Designing a minibinder for prefoldin subunit beta

Target, prefoldin subunit beta from Halobacterium salinarum: MQGNLPPEAQEKLEQLQDLQEKAQNVATQKQQAEQQLSEAETALDALGDIEESTTMYREVGELLVETEYDNAHDDLDEKVSDLEVRVETLQKQEDRVQEQFESLQEELQDMLGGAGGAMGGGPGA

Starting binder, 64 residues: SDDRVLFFAIQFLALLVKYYMGMSEETFVREFEEIAERNLGKEGLEEVRPILEEAIRRFEERSQ

The site spans two helical stretches of the target. The binder's first helix lies against target L13, L16 and Q20 on one and F101, Q105 and L108 on the other, with acidic E94 near one end. The binder's third helix meets the target's glycine- and alanine-rich tail. All structures and outcomes here are computed, not measured, so even plausible effects on binding remain predictions.

Each step applies one or more swaps to the binder, starting from the best design so far, and is judged against that design.

1. Q: Binder Q11, in the first helix, rests against target Q20. What does Q11T do?

A: It is predicted to be strongly deleterious, and the binder can no longer be placed reliably on the target. Threonine is shorter and branches near the backbone, so it may both fall short of Q20 and weaken the helix.

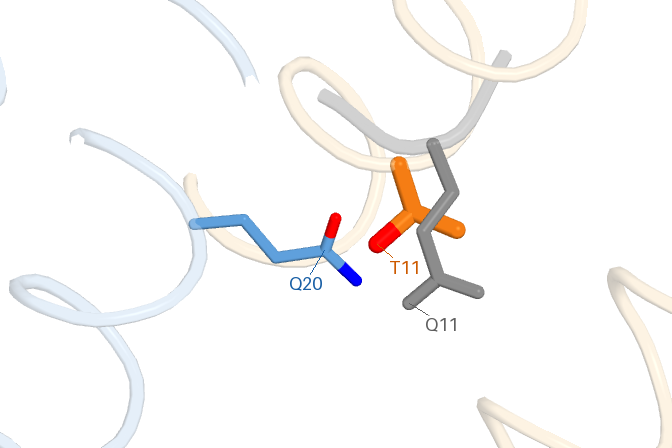
Q11T beside target Q20, with the old side chain gray, the new one orange and target residues blue. Here and below, any dashes link polar atoms that lie close in one sampled model; the text goes by what most predictions agree on, which may be fewer bonds.

2. Q: Binder A14, in the first helix, touches target L16, while E47, in the third, grazes target A125. How does A14K/E47R fare?

A: The pair is predicted to be beneficial and is carried forward. K14 lies along target L13, L16 and Q17 and hydrogen-bonds to Q20, while R47 finds no lasting partner. Lysine's long stem and polar tip seem suited to this mixed surface, but neither swap is tested alone.

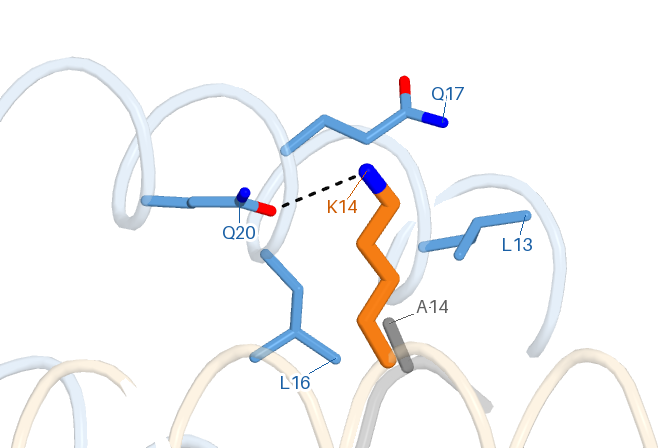
A14K with target L13, L16, Q17 and Q20.

3. Q: In the binder's third helix, R58 hydrogen-bonds to the backbone of target G114, and R62 touches target G113. What follows from R58V/R62L?

A: This is predicted to be damaging. Both new side chains meet target A115, which binder Y20 no longer touches. Nonpolar groups cannot hydrogen-bond to the tail's backbone, which may account for some of the cost.

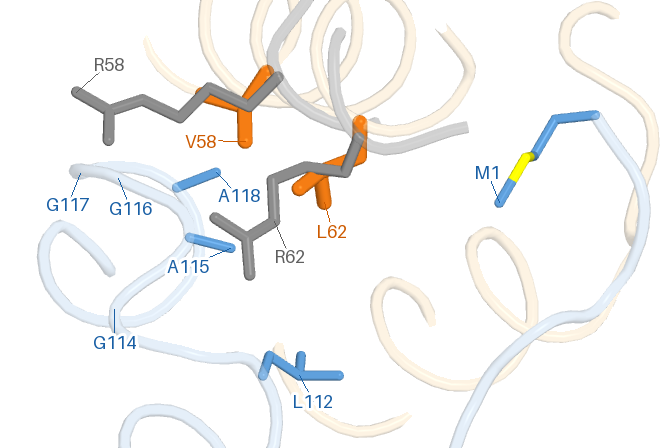
R58V/R62L near target L112 and G114 through A118.

4. Q: Binder I51, in the third helix, sits against target G122 and P123. What is the effect of I51E?

A: The swap is predicted to be neutral and is not kept. Glutamate only skims target A118, M119, G120 and G122, and the bond from binder R58 to target G114 disappears. Contacts with this glycine-rich tail may be easy to trade.

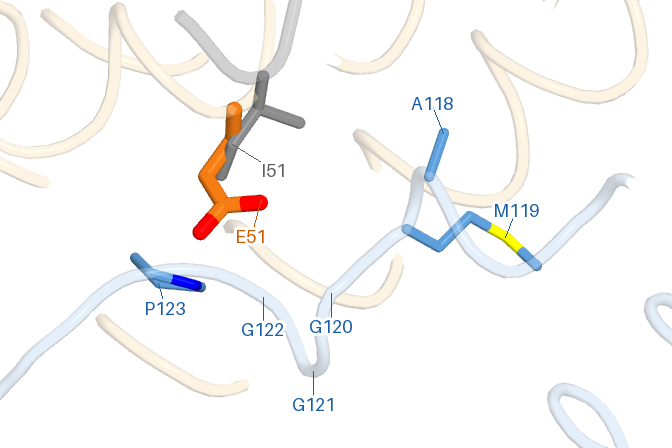
I51E alongside target A118 through P123.

5. Q: Binder R62 still touches target G113. What happens with R62L alone?

A: It is predicted to be severely damaging, leaving no dependable bound arrangement. A polar, charged side chain may suit this end of the helix better. The contacts do not explain why the same swap costs less alongside R58V in step 3.

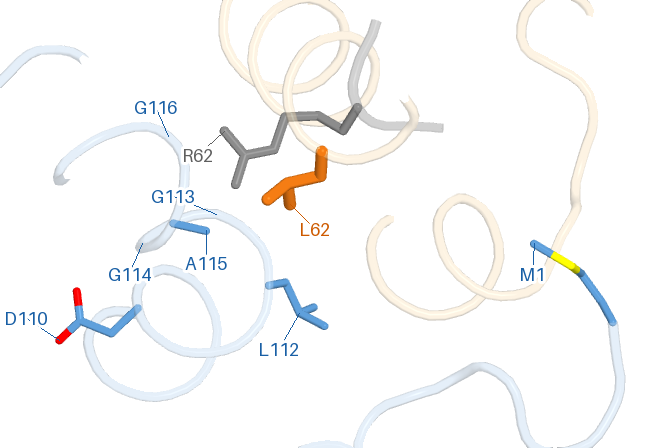
R62L near target D110 and L112 through G116.

6. Q: Binder A55, in the third helix, lightly brushes target A118. How does A55T turn out?

A: A strongly deleterious effect is predicted, with no trustworthy placement of the binder. Threonine could crowd a tight space or destabilize the helix, though there are no new contacts to confirm either idea.

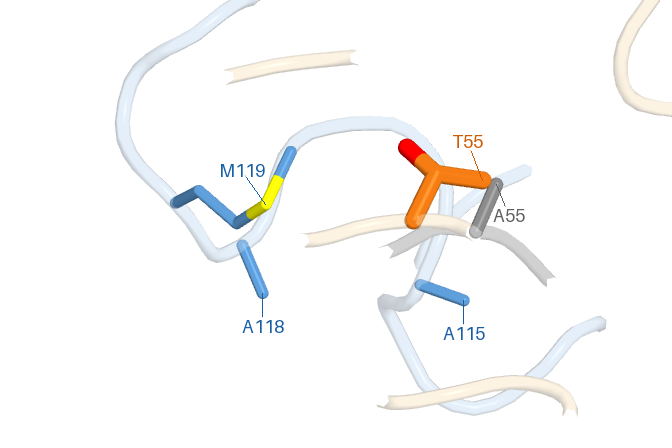
A55T with target A115, A118 and M119.

7. Q: In the binder's first helix, D3 lies near the like charge of target E94, and L13 nestles among target L16, F101, Q105 and L108. What does D3S/L13M bring?

A: The combination is predicted to be advantageous, and both swaps are kept. S3 hydrogen-bonds to target E94, while M13 retains the leucine's partners and adds target G116. Relief of charge repulsion is a plausible reason, although this step cannot separate the swaps.

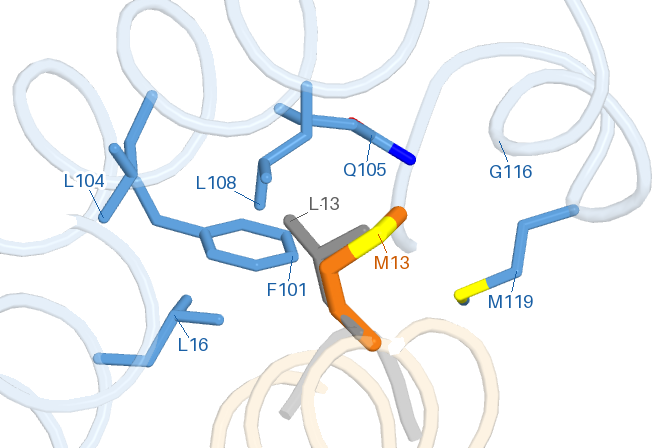
L13M among target L16, F101, Q105, L108 and G116.

8. Q: Binder M13 now touches target L16, F101, Q105, L108 and G116. What if M13L restores the leucine?

A: The reversal is predicted to be neutral, so M13 stays. Leucine keeps all those partners but G116, and the similar outcome points to D3S as the source of the gain in step 7. The hydrogen bond from binder S3 to target E94 also vanishes here, suggesting that removing the negative charge matters more than making that bond.

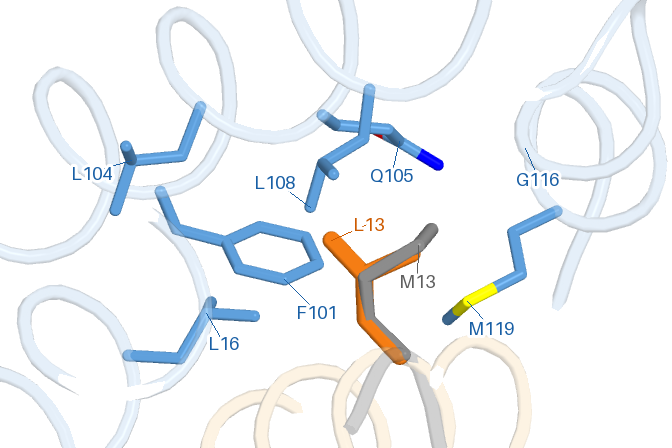
M13L among target L16, F101, Q105, L108 and G116.

9. Q: Binder F8, in the first helix, grazes target M119, and M13 occupies the patch around target L16, F101 and L108. What comes of F8W/M13N?

A: Together they are predicted to be deleterious. W8 has no persistent target contact, and N13 touches target L16, F101, L108 and M119 but loses Q105 and G116. Small, polar asparagine probably suits this greasy patch poorly, though the tryptophan may share the blame.

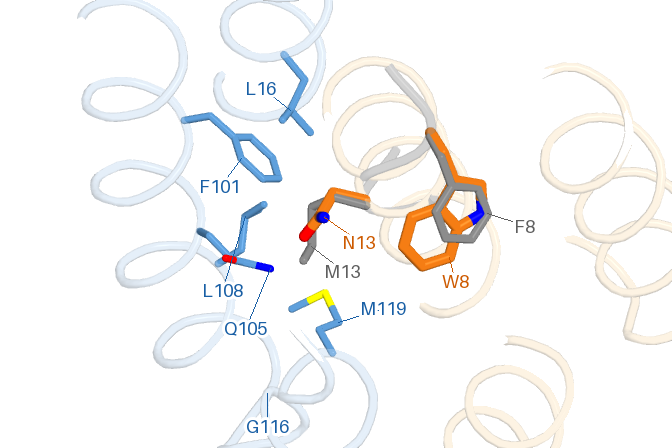
F8W/M13N with target L16, F101, L108 and M119.

10. Q: Binder K14 touches target L13 and L16 and hydrogen-bonds to Q17 and Q20. On the same helix, binder L16 brushes target A115 and G116, and binder M21 meets target L5. How does K14A/L16I/M21A fare?

A: It is predicted to be tolerated, with no clear gain, and is not adopted. The binder shifts: A14 touches only target L16, I16 reaches target P123 and G124, and A21 scarcely meets target L5. New tail contacts may offset the losses, or the lysine's hydrogen bonds may matter less than step 2 suggests.

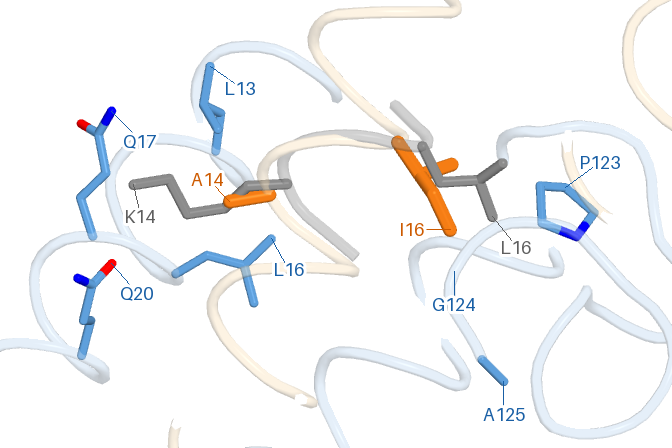
K14A/L16I with target L13, L16, Q17, Q20, P123 and G124.

11. Q: Binder M13 remains against target L16, F101, Q105, L108 and G116. What does M13Y do?

A: This swap is predicted to be beneficial and joins the best design so far. Tyrosine keeps those partners, adds target M119, and hydrogen-bonds to Q105 and the backbone of G116. Its ring likely fills the hydrophobic patch more fully than leucine, methionine or asparagine, while its hydroxyl reaches the polar edge.

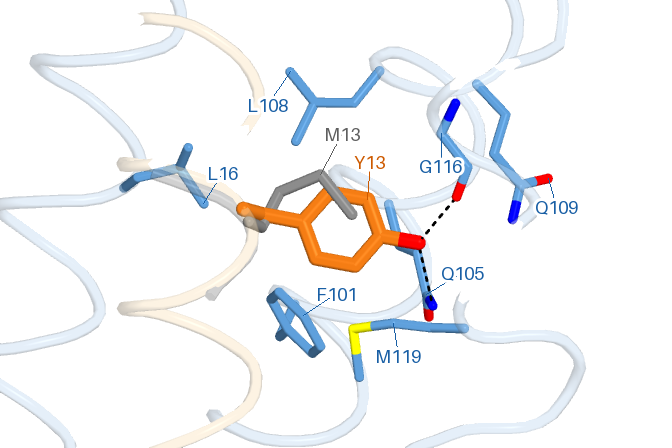
M13Y among target L16, F101, Q105, L108, G116 and M119.

12. Q: Binder L16 now leans on target L112, while binder L52, in the third helix, has no stable target contact. What about L16I/L52G?

A: The pair is predicted to be damaging, though with some doubt. The binder shifts, I16 meets target M119, and binder Y13 loses its hold on target G116. Glycine may loosen the binder's own fold, but its effect cannot be separated from the isoleucine's.

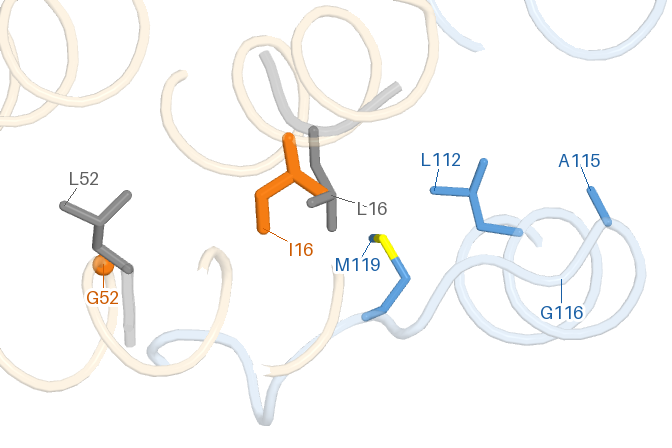
L16I/L52G with target L112, A115, G116 and M119.

13. Q: Binder K18, in the first helix, lies against target L13. What results from K18T?

A: The change is predicted to be neutral, and lysine stays. Threonine hardly reaches target L13, and binder K14 loses touch with it too, while binder R62 gains a hydrogen bond to the backbone of target G113. The contact at position 18 seems to contribute little.

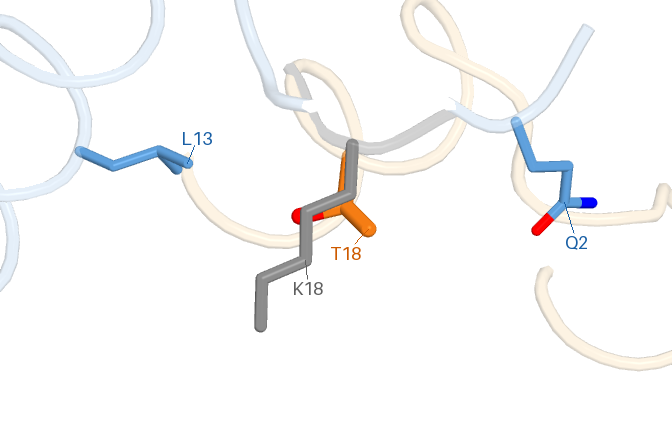
K18T near target Q2 and L13.

14. Q: Binder A9, in the first helix, touches target F101 and P123. One turn along, Y13 covers the patch around target F101 and hydrogen-bonds to Q105 and G116. How does A9F/Y13L turn out?

A: It is predicted to be highly deleterious, and no credible bound arrangement emerges. Steps 8 and 11 suggest that leucine gives up the tyrosine's advantage. Phenylalanine may also be too bulky for the space beside target F101, though A9F is not tested alone.

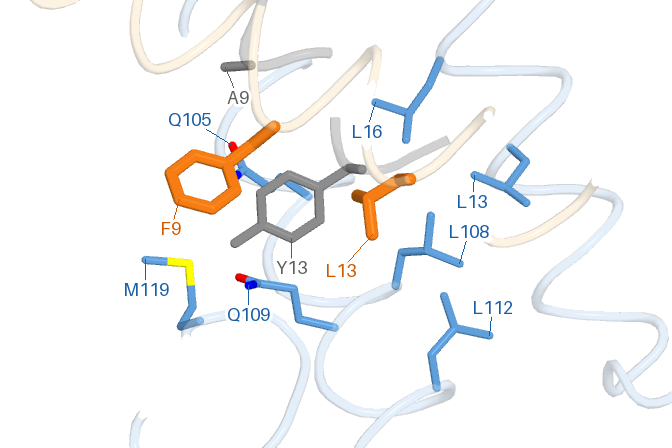
A9F/Y13L with target L13, L16, Q105, L108 and M119.

15. Q: In the binder's first helix, D2 has no regular partner and F7 covers target A23, Q24 and A27. Binder R58 hydrogen-bonds to the backbone of target G114 and touches A115 and G117. What does D2R/F7I/R58S do?

A: The trio is predicted to be advantageous and is kept. R2 forms a salt bridge with target D95, I7 retains target A23 and Q24, and S58 only grazes target A115. Binder S3 and L6 gain contacts with target A27 and A23, respectively. Charge pairing and a closer fit may both help, but no single swap can take the credit.

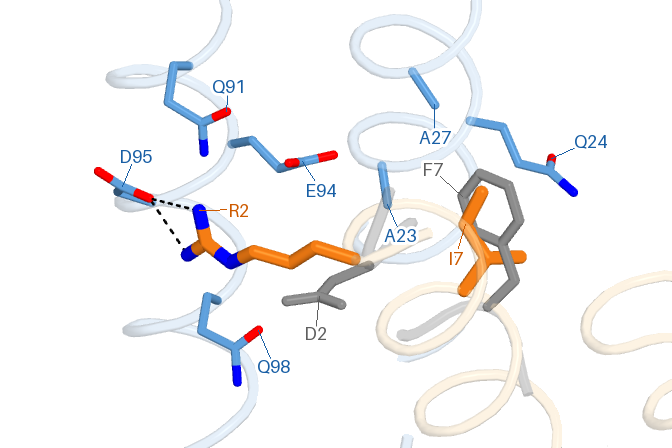
D2R/F7I with target A23, Q24, A27, E94 and D95.

The best design overall comes from step 15 and carries D2R/D3S/F7I/L13Y/A14K/E47R/R58S. Together these swaps are predicted to be strongly beneficial relative to the start, and the interface is modelled with confidence.

Its sequence: SRSRVLIFAIQFYKLLVKYYMGMSEETFVREFEEIAERNLGKEGLERVRPILEEAIRSFEERSQ

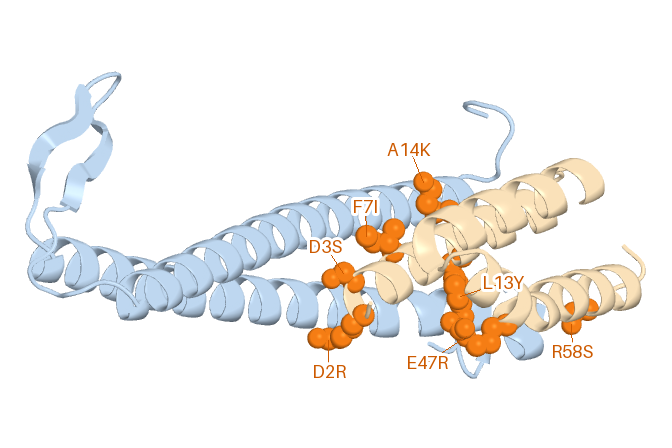
The whole final complex, with the target pale blue, the binder pale orange and side chains that differ from the start as orange spheres.

The predictions favor a binder whose first helix carries the interface. Nonpolar binder L6, A9 and I10 gather around target F101, while binder L16, V17, Y20 and M21 extend the hydrophobic face. The clearest single gain is tyrosine at binder position 13, whose ring lies among target L16, F101 and L108 and whose hydrogen bonds in the final model go to Q105 and Q109.

Near target E94 and D95, the predictions favor neutral polar or positive side chains, such as binder S3 and R2, over aspartate. Facing target Q20, they favor keeping binder Q11, while K14 fits well without appearing essential. They disfavor threonine at binder positions 11 and 55 and leucine at 62, even though the original contacts there look modest. With less certainty, because these swaps come in pairs, they also argue against bulk at position 9, a small polar residue at 13 and glycine at 52.